# Sequence changes in an antibody Fv against a thioredoxin domain-containing protein

The target was a thioredoxin domain-containing protein from Archaea.

Target sequence: MTLETLAPAADLDADAFDESVLAALTADDFVFKVWGGDWCGDCQRQLPEFGAALAAAGVPDDHIEAYPVTKGSDGKEGELVEAYGVELIPTVVVESPDGEELARFVEEEDASIAEFLAERLADVEATA

Starting Fv, numbered sequentially along each chain: VH: EVQLVQSGAEVKKPGASVKVSCKASGYTFTYYPMHWVRQAPGQGLEWIGYIFVANGVTTYRRKFQGRVTMTADTSTSTVYMELSSLRSEDTAVYYCARPDESDDFDSFAYWGQGTLVTVSS VL: DVQVTQSPSSLSASVGDRVTITCRSSQSPSSSSSQLYVSWYLHKPGKAPQLLIYENSKRASGVPDRFSGSGSGTDFTLTISSLQPEDFATYYCQQLYGNDYTFGQGTKVEIK

Predicted complex (target, then binder):
């Protein structure tokens, strides 16, 4: 089961990203859980860039979990959708190695997915 | 204003290949997939496949797997569809098509003008 | 493979008639909250197809309100409430399921 939209954008390499953003994504052995749909415009616009950031940062493939969803009459349906309370896509949850949720991106923010998560992960580290 | 402008008509012999281009303008090229749809004479519309232009990932209808190749050139905002090992039943008008701006990419709001490909001996 | 079947394959009608075209998918929903979605297109020879209805019932920009779509499950309907001279064309439904896009075989609407 895959998300085609999460495959890295072809023209974005490490030079496209702020080094501090890439460093934050690998500051620990984080797991990135990604809910999306290849039919979804927000996913098509945002997930290829996020996939490129994960690749540029060197996040191992087994730390990136893709969860395709389908739309139903009452909302999104798919694996772990109810357990994680996923209502909008794309949704990215960053977990510690112990399974603690550290950050969450939902649908659209003022920054890219990578930038938004990097800022939140830096905030968690600073207060810890 | 979204525009999809396709290359001109082609006449090919059986066994040859054809490469049809679709130049996009009026929108952010990498934000949308590009689909290809054809219509043979006297037949209905037939979906061939799509390409996600941002990452180059393609999906083809099983019937065309192994004979079709779609590529994108982001520097010229152009998608190409190449169909190889042509047969007479590949004679058709070929369209490129793009979803609308809505959050659901389940339909085709914008279409190229069509490219007639004729396969004859 | 998913099949999408339109009915009728052709019909004759007069200007002002109410026209109904149905579209049935071989793919059943996987749960009671799942739903297949269809789009409807108008196609005239020598022109590109024109999107009329998407997501079962939403009219595309610039499409007259005489066109309406309805349905759920595997059965969907396009209705033209009062046929106009420009509406004589072939109509296609189209389904998305997974990453697979499938057109119906078409319904030709001819002048009586």

All structures and effects of swaps were computed predictions, not measurements.

## 1. VH Tyr32Asn/Asn55Ser

VH Tyr32 grazed target Gln44, while VH Asn55 hydrogen-bonded to the target backbone at Glu4 and Ala7. Predicted affinity was far lower, so the starting Fv remained the running best. No reliable pose emerged. Serine may have been too short to keep those bonds, although either swap could have been responsible.

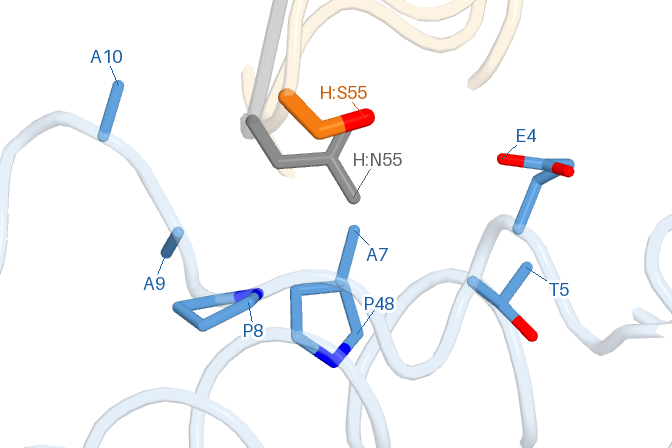
VH Asn55Ser (old side chain gray, new orange) among target residues (blue) including Glu4, Ala7 and Ala10. Here and below, any dashes link polar atoms that lie close in one sampled model; some don't hold up in repeat predictions, and the text doesn't count them.

## 2. VH Tyr31Trp and VL Glu55Tyr

VH Tyr31 lay against target Arg45, and VL Glu55 had no stable target contact. The pair gave much lower predicted affinity and was dropped. The complex could not be modelled with confidence, so a poor fit of the larger indole remained conjecture.

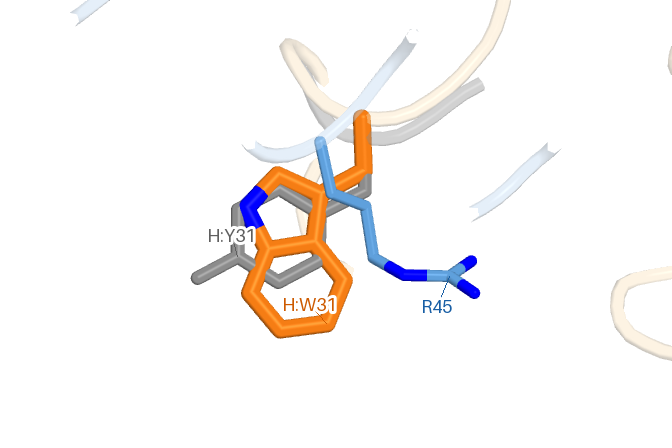
VH Tyr31Trp beside target Arg45.

## 3. VH Thr59Asn/Asp104Gln

VH Thr59 hydrogen-bonded to target Glu4, while VH Asp104 met target Trp39 and formed a salt bridge with target Lys71. This design had far lower predicted affinity than the running best and was discarded. Its pose was uncertain, but neutral glutamine cannot form a salt bridge, and asparagine may have misplaced the hydrogen-bond donor.

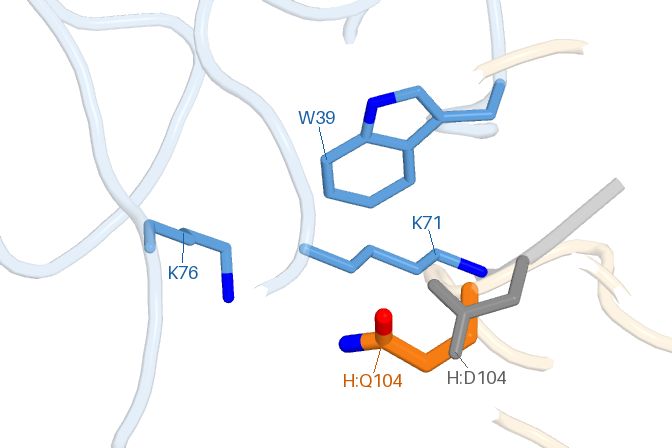
VH Asp104Gln near target Trp39 and Lys71.

## 4. VH Phe52Leu and VL Val38Leu

VH Phe52, in CDR-H2, rested against target Glu4, Thr5, Asp38 and Gln44; VL Val38 made no lasting contact. Predicted affinity was higher, and the design became the running best.

VH Leu52 packed against only target Glu4 and Thr5, and framework residue VH Thr74 gained a hydrogen bond to target Asp11. A smaller hydrophobic side chain may have let VH settle more favorably, though an indirect effect of the VL swap was also possible.

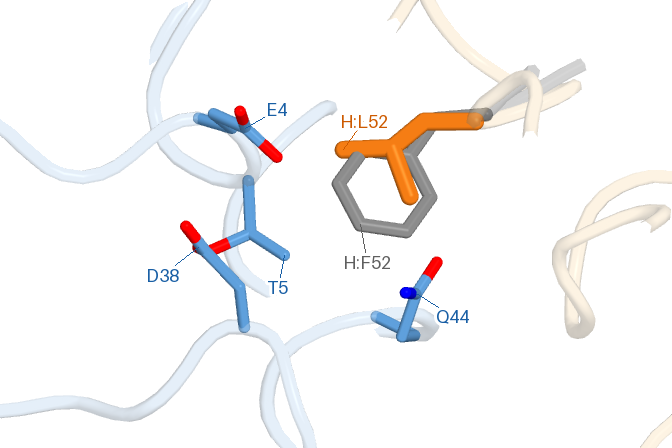
VH Phe52Leu with target Glu4, Thr5, Asp38 and Gln44.

## 5. VH Pro33Ala and VL Leu36Ile

VH Pro33 brushed target Gln44, whereas VL Leu36 had no regular target partner. With predicted affinity much lower, neither swap was kept. The VH Ala33 backbone hydrogen-bonded to target Gln44, but VL Asn99 lost its bond to target Glu4. That loss, or a looser CDR-H1 without proline, may have outweighed the gain.

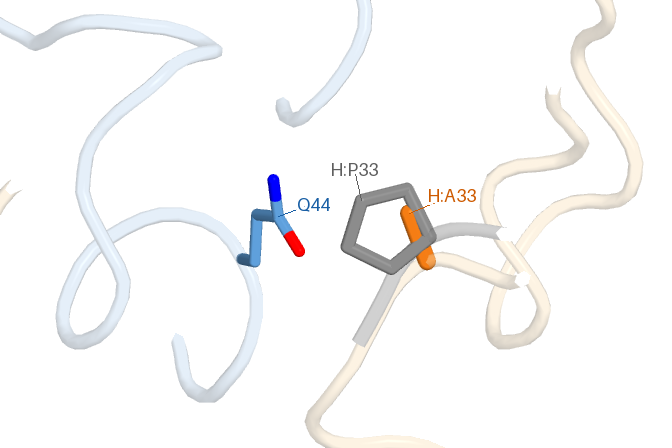
VH Pro33Ala beside target Gln44.

## 6. VH Leu52Phe and VL Leu96Gly

VH Leu52 contacted target Glu4 and Thr5, and VL Leu96 just reached target Trp39. Predicted affinity came out far lower, and the running best stood. No dependable pose was found. Because the starting Fv had accommodated VH Phe52, suspicion fell on the glycine, which may have left CDR-L3 poorly supported.

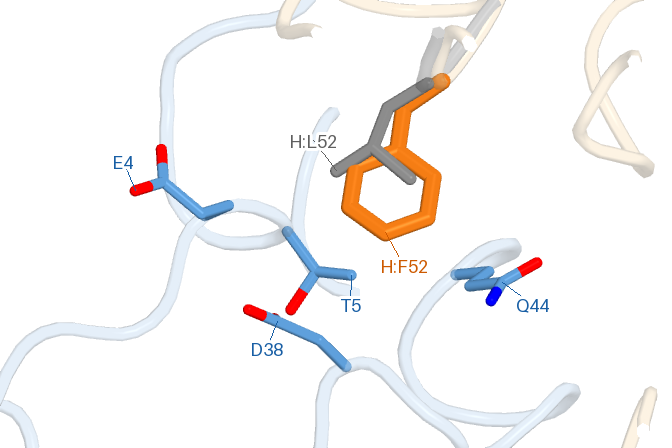
VH Leu52Phe with target Glu4, Thr5, Asp38 and Gln44.

## 7. VH Asp100Pro/Phe105Tyr/Ser107Tyr

In CDR-H3, VH Phe105 shared a backbone hydrogen bond with target Trp39 and packed against target Trp39, Gly41 and Gln44. VH Asp100 and Ser107 lacked stable contacts. Higher predicted affinity made this design the running best.

VH Tyr105 kept those interactions except the packing against target Trp39, and VH Asp106 gained a salt bridge to target Lys71. VH Pro100 and Tyr107 did not engage the target, but proline restricts the backbone and tyrosine adds bulk, so they may have shaped the loop. No swap could be credited alone.

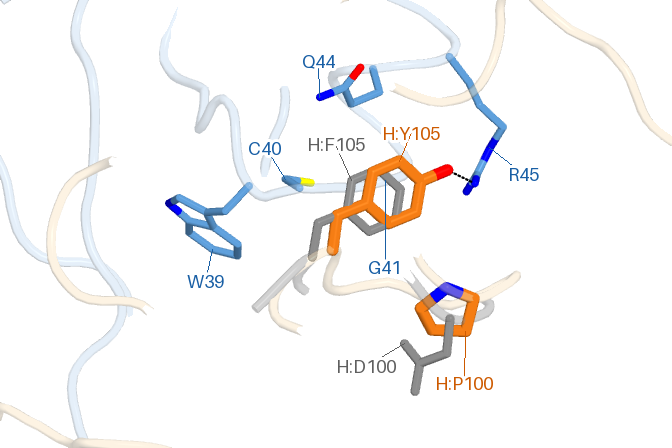
VH Asp100Pro/Phe105Tyr with target Trp39, Gly41 and Gln44.

## 8. VH Tyr32Ser and VL Ser34Gly

Both old residues made only glancing contacts, VH Tyr32 with target Gln44 and VL Ser34 with target Lys71, Gly72, Ser73 and Glu77. The design was set aside with far lower predicted affinity. It gave no trustworthy pose. Both replacements of VH Tyr32 so far had accompanied this result, hinting that its bulk supported CDR-H1, but neither was tested alone.

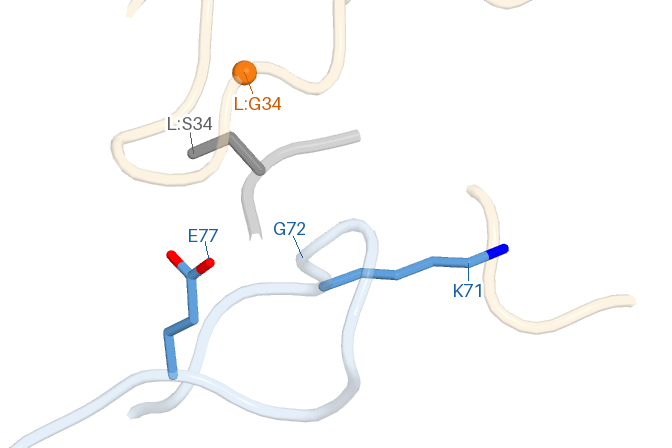
VL Ser34Gly near target Lys71, Gly72 and Glu77.

## 9. VH Asp104Trp and VL Ser34Gly

VH Asp104 touched target Trp39 and paired with the charge of target Lys71, while VL Ser34 skimmed the loop around that lysine. Predicted affinity was much lower, leaving the running best unchanged.

VH Trp104 packed against both target residues, but the salt bridges from VH positions 104 and 106 disappeared, as did a hydrogen bond from VL Ser33 to target Glu77. Packing probably could not replace charge pairing. VL Gly34, which had no stable contact and also featured in design 8, may have shared the blame.

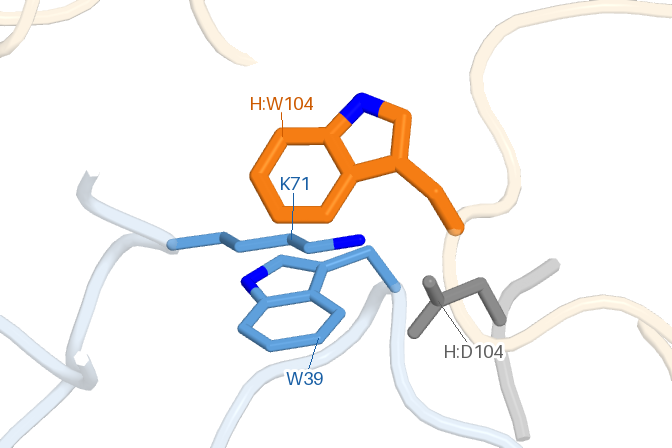
VH Asp104Trp with target Trp39 and Lys71.

## 10. VH Tyr105Phe/Asp106Thr

VH Tyr105 bonded to the backbone of target Trp39 and lay against target Gly41 and Gln44; VH Asp106 formed a salt bridge with target Lys71. Predicted affinity was higher, and both swaps entered the running best.

VH Phe105 recovered its packing against target Trp39, which VH Thr106 also touched lightly. Aromatic packing may have been worth more than a second salt bridge to a lysine already paired with VH Asp104, though the swaps were not separated.

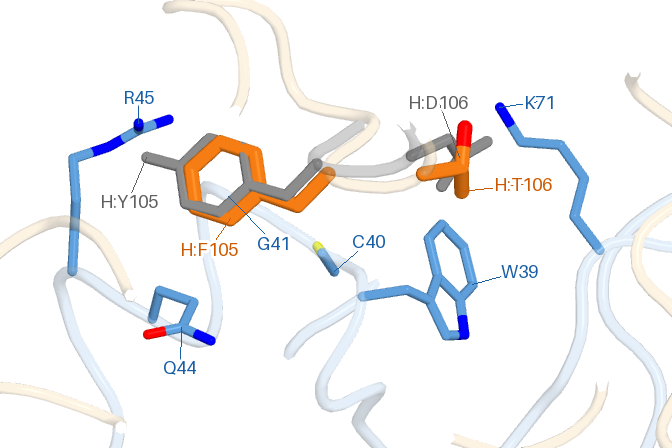
VH Tyr105Phe/Asp106Thr with target Trp39, Gly41, Gln44 and Lys71.

## 11. VH Asp103Asn and VL Ser34Gln

VH Asp103 made a backbone hydrogen bond with target Gly41 but sat near the like charges of target Asp42 and Glu107. VL Ser34 grazed target Lys71. Predicted affinity was essentially unchanged, so the running best was retained.

VH Asn103 kept the backbone bond and added hydrogen bonds to target Asp42. VL Gln34 remained peripheral, while VL Ser33 gained a backbone bond with target Ser73. The contacts did not explain why less repulsion and more bonding brought no benefit.

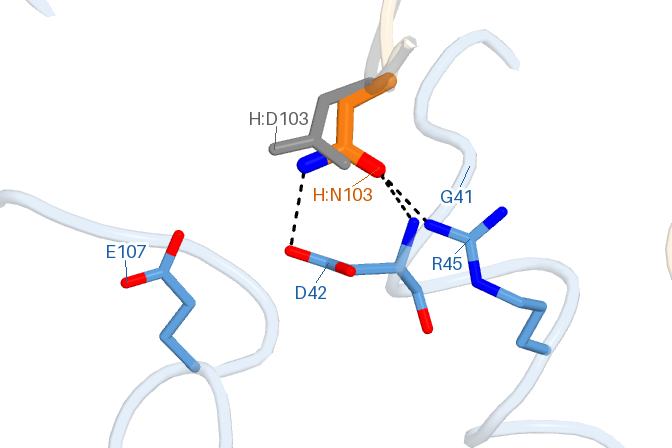
VH Asp103Asn near target Gly41, Asp42 and Glu107.

## 12. VH Asn55Asp/Asp103Glu and VL Tyr37Phe

VH Asn55 bonded to the target backbone at Glu4 and Ala7, VH Asp103 did so at Gly41, and VL Tyr37 leaned on target Lys71. Far lower predicted affinity ruled the design out.

The pose shifted, taking VH Asp55 to target Ala9, Ala10 and Pro48 and separating VH Tyr50 and Leu52 from target Glu4. VH Glu103 kept its backbone bond, and VL Phe37 met target Trp39, Thr70 and Lys71. Aspartate lacks asparagine's side-chain donor and might repel target Glu4, a plausible cause of the shift.

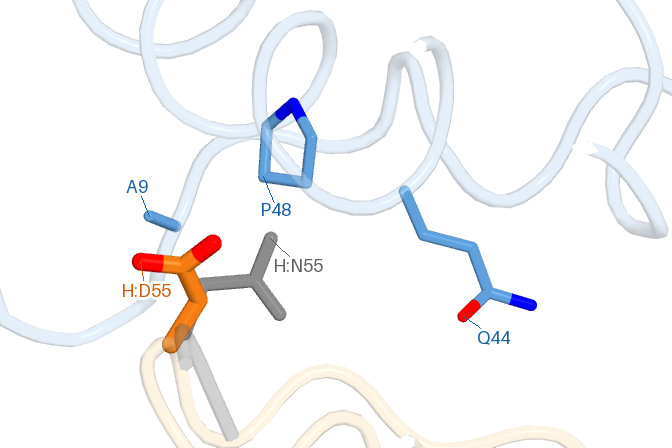
VH Asn55Asp near target Ala9, Gln44 and Pro48, with the old binder overlaid on the new pose.

## 13. VH Pro33Gly/Val57Gly and VL Leu38Val

VH Pro33 packed against target Gln44 and VH Val57 against target Glu4; VL Leu38 had no persistent contact. Predicted affinity was much lower, and the swaps were rejected.

VH Gly33 made a backbone bond to target Gln44, but VH Gly57 scarcely reached target Glu4, which lost its hydrogen bonds from VH Tyr50, VH Thr59 and VL Asn99. The valine may have held that glutamate among its donors. Extra packing elsewhere apparently did not compensate.

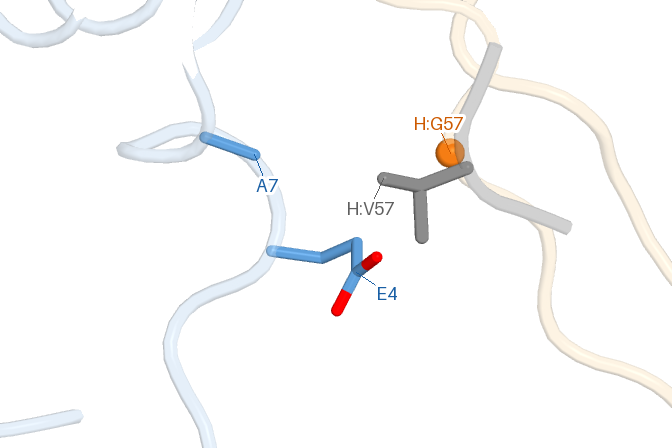
VH Val57Gly beside target Glu4 and Ala7.

## 14. VH Tyr31Lys/Tyr32Ile and VL Ser33Arg

VH Tyr31 rested on target Arg45, VH Tyr32 brushed target Gln44 and Arg45, and VL Ser33 grazed target Thr70. The design had lower predicted affinity and was not carried forward.

VH Lys31 still packed against target Arg45 and bonded to its backbone, while the other new residues made only light contact. VH Pro33 lost its packing against target Gln44. That loss, or placing lysine beside arginine, may have outweighed the new bonding and eased repulsion at VH Asp103.

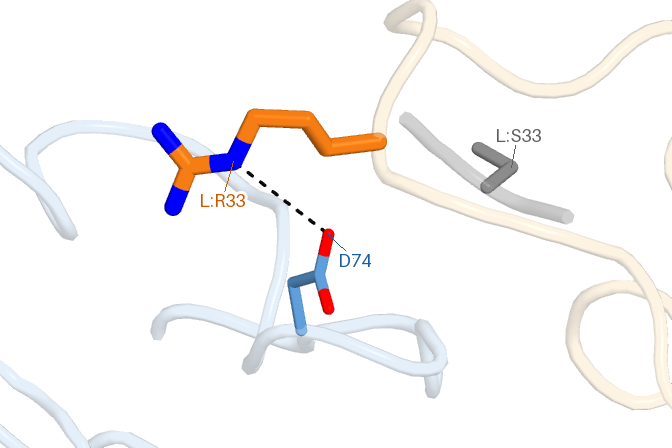
VL Ser33Arg near target Asp74, with the old binder overlaid on the new pose.

## 15. VH Leu52His/Asn55Phe

VH Leu52 lay against target Glu4 and Thr5, next to the bonds from VH Asn55 to the target backbone. Predicted affinity was far lower than for the running best, which stayed in place.

In a shifted pose, VH His52 bonded to target Gln44 and VH Phe55 packed against target Leu12, Pro48 and Glu49. The bonds from VH Tyr50 to target Glu4 and from VH Ala54 to target Ala10 vanished. As in designs 1 and 12, losing the asparagine amide may have unseated CDR-H2.

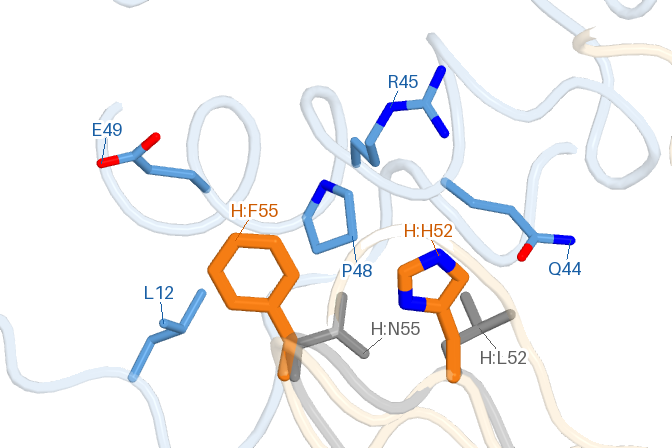
VH Leu52His/Asn55Phe near target Leu12, Gln44, Pro48 and Glu49, with the old binder overlaid on the new pose.

## 16. VH Phe105Trp and VL Gln35Glu

VH Phe105 nestled against target Trp39, Gly41 and Gln44, and VL Gln35 lightly touched target Thr70 and Lys71. Much lower predicted affinity meant that neither swap was kept.

VH Trp105 retained the old contacts and added target Cys40, but VH Pro33 lost its packing against target Gln44, and VL Glu35 had no stable partner. The indole may have crowded the site, although these modest changes did not fully explain so large a drop.

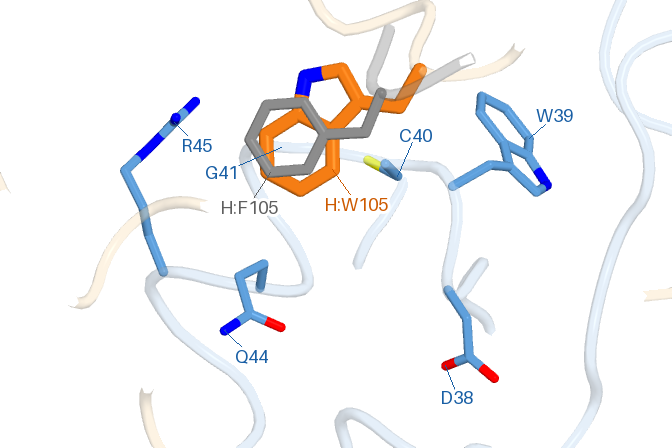
VH Phe105Trp with target Trp39, Cys40, Gly41 and Gln44.

## The final design and what the predictions favored

Design 10 was the overall best, with a confidently modelled interface and far higher predicted affinity than the start. It carried VH Phe52Leu/Asp100Pro/Asp106Thr/Ser107Tyr and VL Val38Leu.

Final Fv: VH: EVQLVQSGAEVKKPGASVKVSCKASGYTFTYYPMHWVRQAPGQGLEWIGYILVANGVTTYRRKFQGRVTMTADTSTSTVYMELSSLRSEDTAVYYCARPPESDDFTYFAYWGQGTLVTVSS VL: DVQVTQSPSSLSASVGDRVTITCRSSQSPSSSSSQLYLSWYLHKPGKAPQLLIYENSKRASGVPDRFSGSGSGTDFTLTISSLQPEDFATYYCQQLYGNDYTFGQGTKVEIK

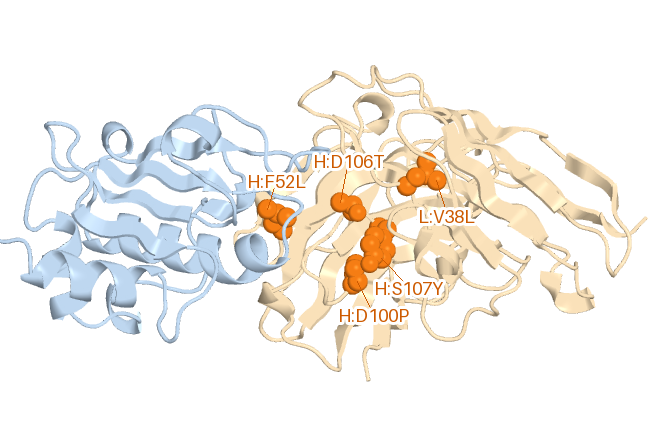
The final complex, with the target pale blue, the binder pale orange and side chains differing from the start as orange spheres.

The predictions favored surrounding target Glu4 with hydrogen-bond donors (VH Tyr50, VH Thr59 and VL Asn99) and aliphatic side chains (VH Leu52 and Val57). Nearby, the amide of VH Asn55 and the backbone of VH Ala54 held the target backbone. Target Trp39, Gly41 and Gln44 were best matched by phenylalanine at VH 105, with VH Pro33 alongside. Target Lys71 suited a carboxylate at VH 104 and an aromatic ring at VL 37, and target Arg45 suited VH Tyr31.

Because swaps came in groups, the cautions remained tentative. The predictions disfavored replacing VH Asn55, removing the charge at VH 104, placing tryptophan at VH 31 or 105, and introducing glycine into the loops. New contacts did not rescue any design that disturbed the bonds around target Glu4.